A tryptophan on a strand, flanked by acidic and aromatic side chains from nearby helices, marks this site on a DUF6630 domain-containing protein from Hymenobacter sp. The structures and binding outcomes here are all computed predictions, and none comes from an assay.

The target, possibly one domain of the full protein: MTLEDELRELGVFLALFLPDPALAPTILAELTHRCTTDDGYNLAPWPTLWELLLDYGYAWALPWHTAPEEAAYGLRVLWESTGLPPATFPHLPATSPTAEHLVRALGAQVRAQQVVLSALYEDSDYVVLAFTKAATWAAVQQAAAAADGELASV

The starting design, an 87-residue minibinder: SEMFEKIKGFAMRMLYKLEYERPELEEEAKEAKDIVFHAGDGGETDGEASKEIVEVLDSFASDMSDIALEMYEKLKEEAEEFIKENS

Predicted complex (target, then binder):
């Protein structure tokens, strides 16, 4: 698949993913610029996109060794910056032993609100998390896959 | 206050990003996250705690992306007015 095709698919991803779809052209233009500049070394589009989403506050990078209290804080901040009502953020168990347990518990709880806690990137050291809409989950997952990315649900 | 939580949330997000993105900054980012997360716990005002967080962010400004720095500069203008009024 060409770079142009991948960028087109990530434009579809952004339009469905962002709380304000009107931002999609702006973020896509920045992604395109980074992937086509002489200084950019033709960066891969999918990792470049989720790094932009981190900058905009639509994603959160969480090392797995993060204390559960800090992980809960970050997930609450992410919930709010995604445009979700603060009063609806689920009560998280104070007794979660690890950030991973807390993330899984949150993922299970937010589905009742038609929200999917999603991983834009994951390895043994950390995860890049976002809240996505259940109604468009299959479409955003497909758009990511079409751009050689991977979107997984928690 | 709302302003304090906004600057704290921004700072924590940026420091987590730097920690994973920049291995050479990992220890500095971890130390900074501890300072930011606990800001205000010692009985200082929201203005004093916000000032501490801005000082941390300033020390990382050269490490931010262009987008993050632009967002920070706008946020900092509001935060400095808040700090002046609440210190």
């Amino acid at each position: 698949m060409t770079l142009e095709d991948e960028l087109r698919e990530l434009g579809v991803f952004l339009a469905l993913f962002l709380p304000d779809p009107a931002l999609a052209p702006t973020i896509l233009a920045e992604l395109t610029h980074r992937c086509t500049t002489d200084d950019g070394y033709n960066l891969a589009p999918w990792p470049t996109l989720w790094e932009l989403l981190l900058d905009y506050g639509y994603a959160w990078a969480l090392p797995w060794h993060t204390a559960p209290e800090e992980a809960a804080y970050g997930l609450r901040v992410l919930w709010e910056s995604t445009g979700l009502p603060p009063a609806t953020f689920p009560h998280l168990p104070a007794t979660s032993p690890t950030a991973e347990h807390l993330v899984r518990a949150l993922g299970a709880q937010v589905r009742a609100q038609q929200v999917v806690l999603s991983a834009l990137y994951e390895d043994s050291d950390y995860v890049v998390l976002a809240f996505t809409k259940a109604a468009t989950w299959a479409a955003v997952q497909q758009a990511a896959a079409a751009a050689d990315g991977e979107l997984a649900s928690v | 206050s709302e302003m304090f939580e906004k600057i704290k949330g921004f700072a924590m997000r940026m420091l987590y990003k730097l920690e994973y993105e920049r291995p050479e900054l990992e220890e500095e980012a971890k130390e900074a996250k501890d300072i930011v997360f606990h800001a205000g716990d010692g009985g200082e005002t929201d203005g004093e705690a916000s000032k501490e967080i801005v000082e941390v962010l300033d020390s990382f400004a050269s490490d931010m992306s262009d987008i993050a720095l632009e967002m920070y500069e706008k946020l900092k203008e509001e935060a400095e007015e808040f700090i002046k009024e609440n210190s």

The binder's first helix lies across that tryptophan, the target's Trp60, with further contacts from its second and fourth helices. All changes are to the binder. Each mutant is built from and compared with the reference, the best design so far.

## Mutant 1: position 30

What does p.Lys30Arg do to a second-helix lysine that only grazes the target's His65?

Result: The change is predicted to be neutral. Arg30 keeps the positive charge and finds no lasting partner on the target. The starting design remains the reference.

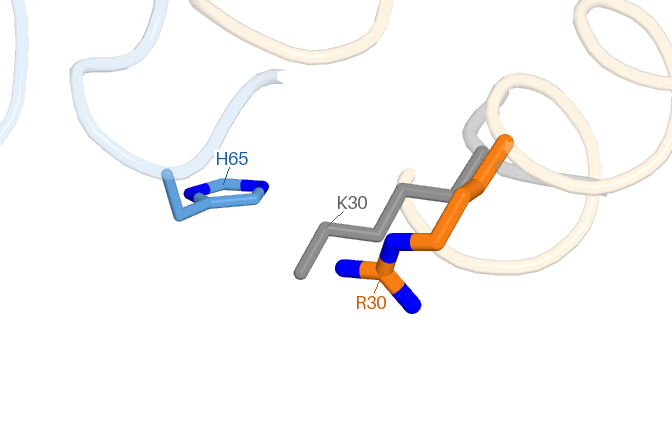
The change p.Lys30Arg near the target's His65, with the old side chain gray, the new one orange and target residues blue. Here and below, any dashes link polar atoms that lie close in one sampled model; the text goes by what most predictions agree on, which may be fewer bonds.

## Mutant 2: positions 12 and 21

Met12 rests on the target's Trp60 and Tyr73, while Glu21 sits near the like-charged target Glu51. How does p.Met12Leu + p.Glu21Gln fare?

Result: It underperforms in silico and is dropped. Leu12 touches the same rings, and Gln21 removes the like-charge pairing. Tyr73 now hydrogen-bonds to the binder's Glu5 instead of its Gly9 backbone. Branched leucine may fit less well than flexible methionine, but neither change is isolated.

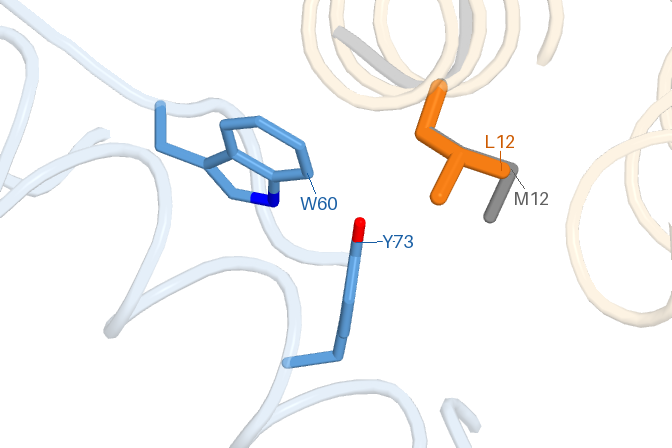
The change p.Met12Leu with the target's Trp60 and Tyr73.

## Mutant 3: positions 17, 21 and 68

Lys17 lies against the target's Leu54 and forms a salt bridge with its Asp55, which Ala68 brushes. With Glu21 also near the target's Glu51, what follows from p.Lys17Thr + p.Glu21Asp + p.Ala68Lys?

Result: The mutant is expected to be a much weaker binder and is discarded. No reliable binding arrangement emerges. Threonine cannot supply the salt bridge, a plausible cause, though the other changes may contribute.

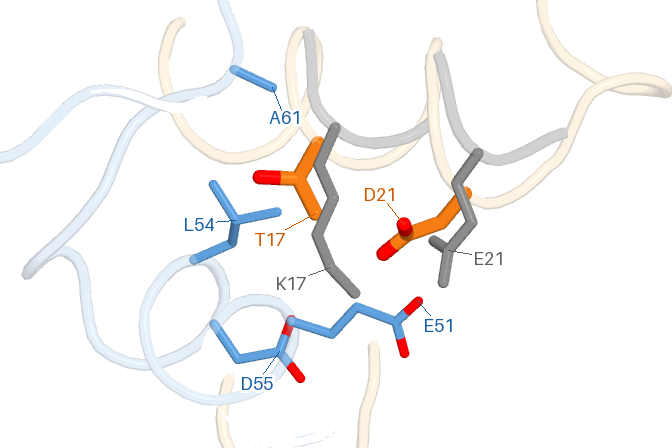
The changes p.Lys17Thr + p.Glu21Asp with the target's Glu51, Leu54, Asp55 and Ala61.

## Mutant 4: positions 8 and 9

Both Lys8 and Gly9 meet the target's Tyr73, one by packing and the other by a backbone hydrogen bond. What is the effect of p.Lys8Phe + p.Gly9Val?

Result: It performs on a par with the reference in silico and is not kept. Phe8 lies on Tyr73, Val9 reaches the target's Val77, and the binder's Glu19 engages the target's Tyr126. However, the binder's Met12 leaves Trp60 and Tyr73, so gains and losses may cancel.

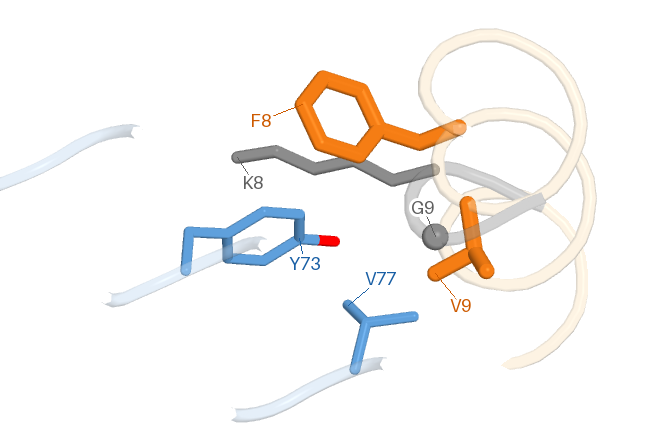
The changes p.Lys8Phe + p.Gly9Val with the target's Tyr73 and Val77.

## Mutant 5: positions 13 and 37

Arg13 hydrogen-bonds to the target backbone at Leu54 and Asp55 and lies over Gly57 and Trp60. Phe37 covers the target's Glu69, Glu70 and Tyr73. What happens with p.Arg13Lys + p.Phe37Pro?

Result: The pair is predicted to be strongly deleterious, so the reference stands. The model cannot place this binder with confidence. Lysine offers fewer hydrogen-bond donors than arginine, and proline tends to disrupt helices, so either could be responsible.

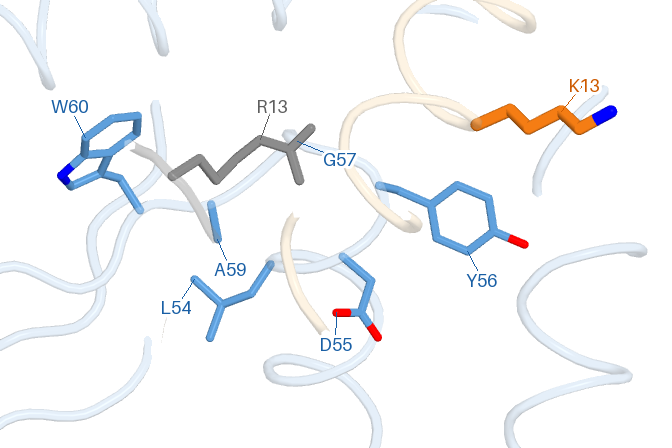
The change p.Arg13Lys, laid onto the earlier design's pose, with target residues Leu54 to Gly57, Ala59 and Trp60.

## Mutant 6: position 30

Lys30 makes only glancing contact with the target's His65. What comes of reversing its charge with p.Lys30Glu?

Result: The mutant outperforms in silico and becomes the reference. The binder's Glu30 has no persistent target contact, so direct interactions do not explain the gain. Elsewhere, its Glu19 makes a backbone hydrogen bond with the target's Tyr126, and its Tyr20 reaches the target's Tyr121, suggesting a small shift in seating.

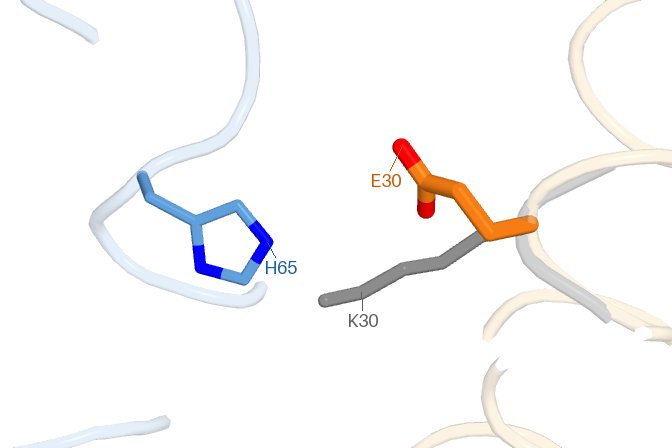
The change p.Lys30Glu near the target's His65.

## Mutant 7: position 16

Tyr16 nestles against the target's Trp60, Pro63 and Thr66 and hydrogen-bonds to its Glu70. How does p.Tyr16Arg compare?

Result: A much weaker binder is expected, and the change is dropped. The complex has no dependable predicted arrangement. A long, charged side chain may be hard to accommodate beside tryptophan and proline, even with an acid nearby.

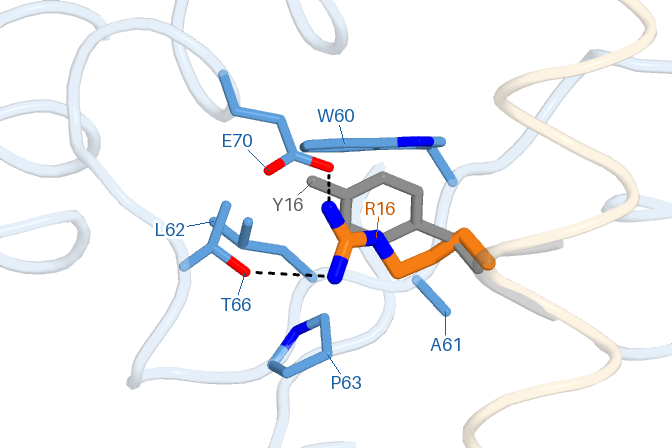
The change p.Tyr16Arg with target residues Trp60 to Pro63, Thr66 and Glu70.

## Mutant 8: positions 13, 16 and 17

Arg13 bonds to the target's backbone, Tyr16 to its Glu70 and Lys17 to its Asp55. What does p.Arg13His + p.Tyr16Phe + p.Lys17Arg do?

Result: The combination is predicted to be deleterious and is set aside. Arg17 preserves the salt bridge, and Phe16 keeps the packing without the hydrogen bond. His13 stays on Trp60 but turns toward the target's Gly74, Val77 and Leu78. Losing the backbone bonds to Leu54 and Asp55 is one possible cause.

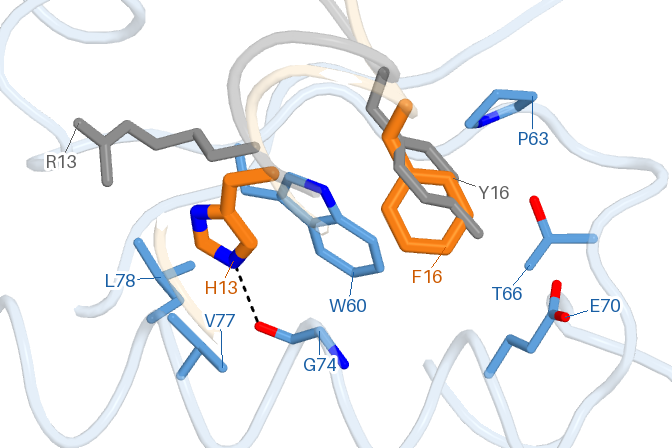
The changes p.Arg13His + p.Tyr16Phe with the target's Trp60, Pro63, Thr66, Glu70, Gly74, Val77 and Leu78.

## Mutant 9: positions 16 and 37

The rings of Tyr16 and Phe37 both contact the target's Glu70, the first also meeting Trp60 and the second Tyr73. How does p.Tyr16Gln + p.Phe37Leu turn out?

Result: It underperforms by a wide margin in silico, leaving the reference in place. Gln16 touches Trp60 and Pro63 and hydrogen-bonds to the target's Ala61 backbone, while Leu37 retains phenylalanine's partners. The binder's Lys33 even gains a salt bridge with Glu70. These contacts do not readily explain the drop.

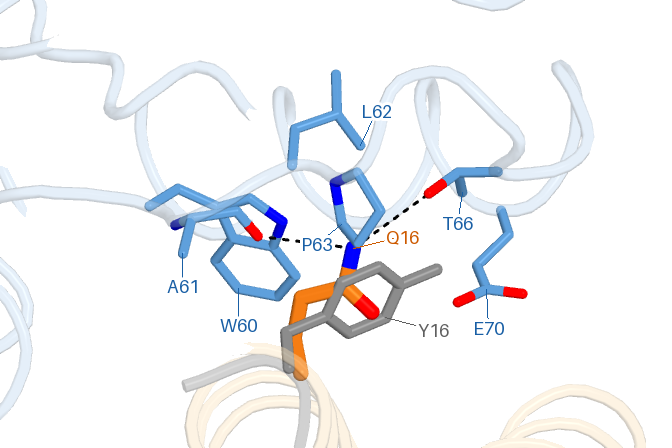
The change p.Tyr16Gln with target residues Trp60 to Pro63, Thr66 and Glu70.

## Mutant 10: position 13

Arg13 reaches the target backbone at Leu54 and Asp55. What does p.Arg13Lys do on its own?

Result: This change alone is predicted to be strongly deleterious and is rejected. Lys13 still lies on the target's Gly57 and Trp60, but bonds to its Ser81 instead of that backbone, and the binder's Met12 loses Trp60. Positive charge appears insufficient: arginine's flat guanidinium group can probably bridge neighboring carbonyls as lysine cannot.

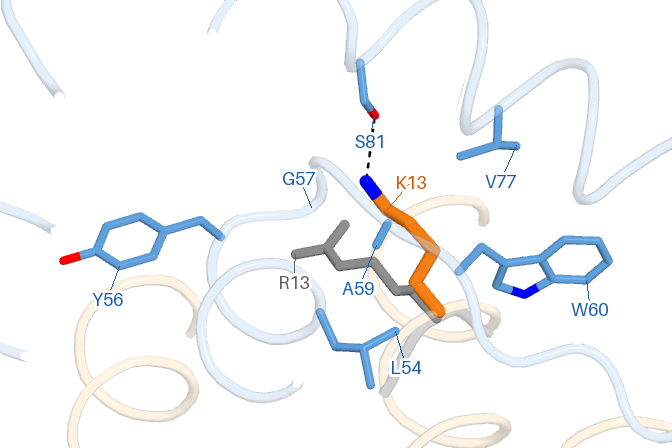
The change p.Arg13Lys with the target's Leu54, Gly57, Trp60, Val77 and Ser81.

## Mutant 11: position 19

Glu19 has a backbone hydrogen bond with the target's Tyr126. What is predicted for p.Glu19Phe?

Result: The change is neutral in silico and is not carried forward. Phe19 settles against the target's Pro63, and the bond to Tyr126 is gone. Ring-on-proline packing may just compensate.

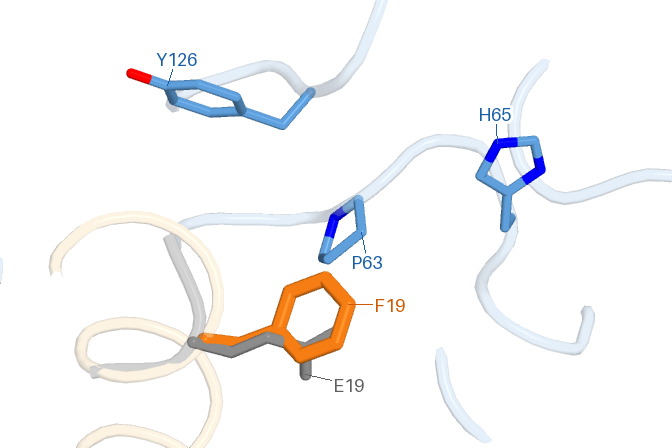
The change p.Glu19Phe with the target's Pro63, His65 and Tyr126.

## Mutant 12: positions 34 and 67

Asp34 has no stable target contact in the reference, while Ile67 on the fourth helix presses against the target's Glu30, Asp55 and Tyr56. How does p.Asp34Lys + p.Ile67Val do?

Result: The mutant is expected to be a stronger binder and takes over as the reference. Val67 keeps the same partners, and the binder's Met71 now reaches Asp55. Lys34 makes no lasting contact. A snugger fit or a better charge match to this acidic surface could each explain the gain.

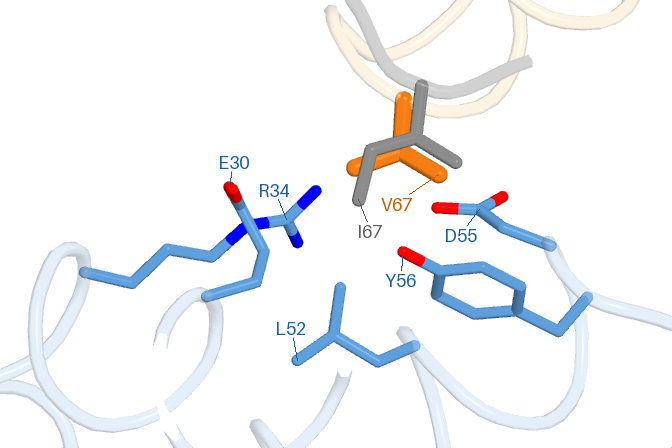
The change p.Ile67Val with the target's Glu30, Arg34, Leu52, Asp55 and Tyr56.

## Mutant 13: positions 20 and 37

Tyr20 sits among the target's Trp50, Ala61 and Tyr126, and Phe37 spans its Glu69, Glu70 and Tyr73. What follows from p.Tyr20Leu + p.Phe37Val?

Result: Weaker binding is predicted, and both changes are dropped. Leu20 retains only Tyr126, and Val37 scarcely reaches Glu70. The smaller side chains probably leave these surfaces poorly covered, though their shares of the loss are unknown.

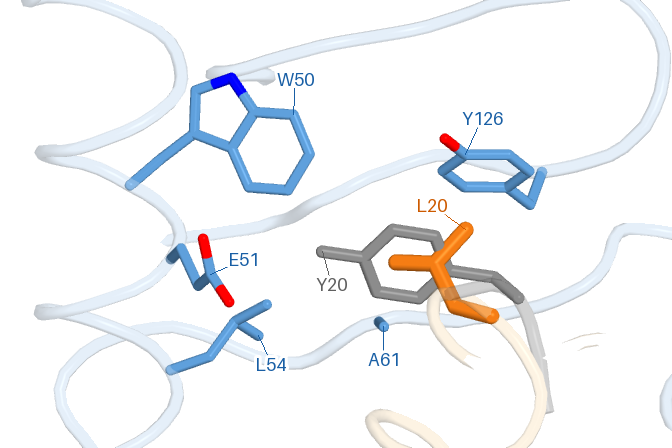
The change p.Tyr20Leu with the target's Trp50, Glu51, Leu54, Ala61 and Tyr126.

## Mutant 14: positions 20 and 68

Tyr20 contacts the target's Trp50, Ala61 and Tyr126, while Ala68 skims its Asp55. What is the effect of p.Tyr20Trp + p.Ala68Asn?

Result: Predicted binding is about the same, so the reference stays. Trp20 lies against the target's Trp50, Glu51 and Tyr126, hydrogen-bonding to the last. Asn68 bonds to the Asp55 backbone as the binder's Arg13 loses its own bond there, perhaps an even exchange.

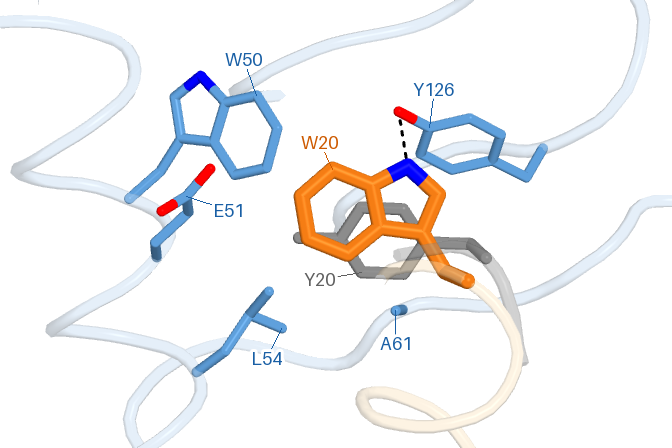
The change p.Tyr20Trp with the target's Trp50, Glu51, Leu54, Ala61 and Tyr126.

## Mutant 15: positions 5 and 8

Glu5 lightly touches the target's Tyr73, and Lys8 leans on it. How does p.Glu5Arg + p.Lys8Tyr fare?

Result: It underperforms heavily in silico and is discarded. No trustworthy complex is modelled, leaving the cause unclear. Mutant 4 tolerates a ring at position 8, which casts some suspicion on the charge reversal at position 5.

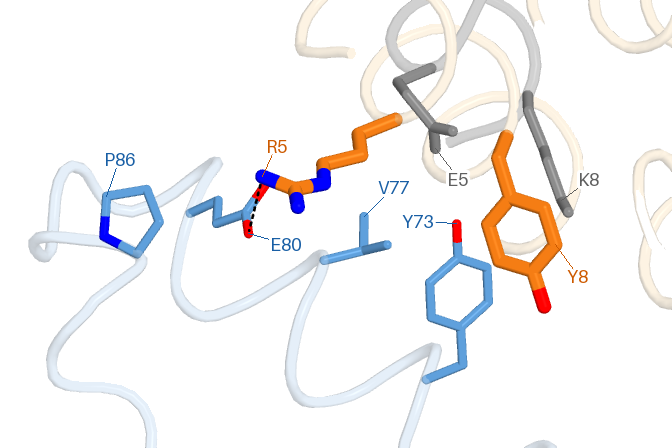
The changes p.Glu5Arg + p.Lys8Tyr with the target's Tyr73, Val77, Glu80 and Pro86.

## Mutant 16: position 67

Val67 fits against the target's Glu30, Asp55 and Tyr56. What does p.Val67Ala do?

Result: The change is predicted to be highly deleterious, and valine stays. Ala67 loses Tyr56 and only brushes the target's Glu30, Arg34 and Asp55. A methyl group seems too small for a space that valine or isoleucine fills.

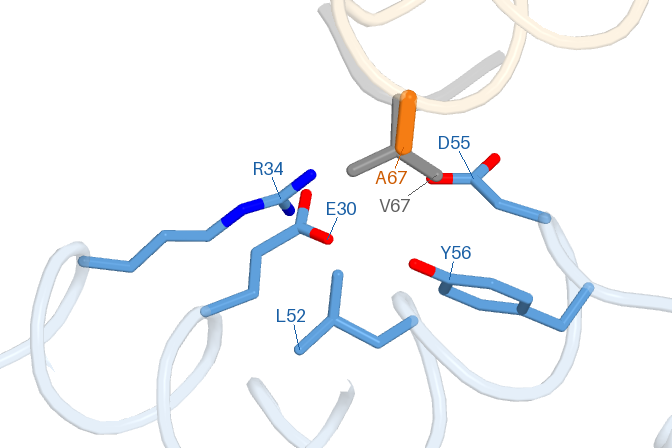
The change p.Val67Ala with the target's Glu30, Arg34, Leu52, Asp55 and Tyr56.

## Mutant 17: positions 16, 22 and 45

Tyr16 contacts the target's Trp60, Pro63, Thr66 and Glu70, whereas the loop residues Arg22 and Thr45 have no regular target partners. What happens with p.Tyr16Ser + p.Arg22Lys + p.Thr45Ser?

Result: The mutant outperforms in silico and becomes the reference. Ser16 hydrogen-bonds to the target's Ala61 backbone. The binder's Glu19 now meets the target's Pro63 and His65, and its Tyr20 bonds to the target's Glu51.

Gln16 also bonds to Ala61, in a mutant that fares poorly, so serine's small size may matter, letting the helix settle closer. Lys22 and Ser45 stay clear of the target, but indirect contributions cannot be excluded.

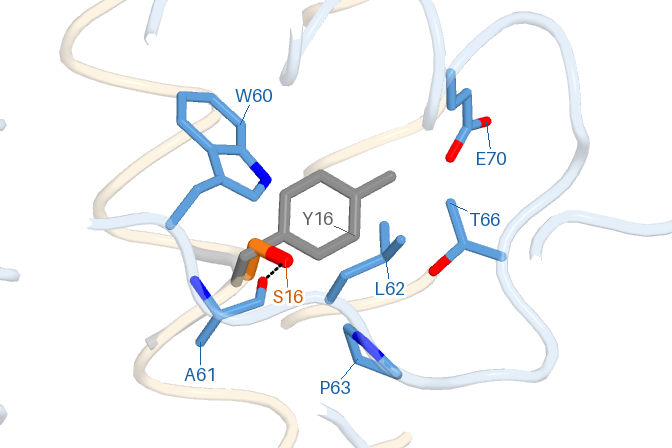
The change p.Tyr16Ser with target residues Trp60 to Pro63, Thr66 and Glu70.

## What does this target want from a binder?

The best design is mutant 17, carrying p.Tyr16Ser + p.Arg22Lys + p.Lys30Glu + p.Asp34Lys + p.Thr45Ser + p.Ile67Val. It is expected to be a much stronger binder than the starting design, and its interface is modelled with confidence.

Its sequence: SEMFEKIKGFAMRMLSKLEYEKPELEEEAEEAKKIVFHAGDGGESDGEASKEIVEVLDSFASDMSDVALEMYEKLKEEAEEFIKENS

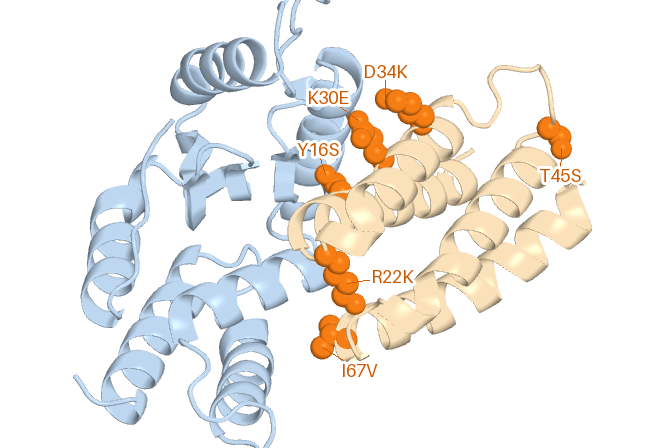
The final complex, with the target pale blue, the binder pale orange and side chains that differ from the start as orange spheres.

The predictions favor a first helix anchored by Arg13, bonded to the target backbone at Leu54 and Asp55, and a compact, branched hydrophobic residue at binder position 67 against the target's Tyr56. Evidence from combined changes also favors Met12 on the target's Trp60 and Tyr73, a small serine at 16 beside its Ala61, and a positive side chain at 17 for its Glu51 and Asp55. Aromatic rings appear to suit binder positions 20 and 37, facing the target's Trp50 and Tyr73 respectively. Away from direct contact, glutamate is preferred at binder position 30, and lysine at 34 may help.

The clearest things to avoid, by these predictions, are lysine at binder position 13, arginine at 16 and alanine at 67. Shrinking the side chains at 17, 20 or 37 also looks risky, although each is tested only alongside other changes.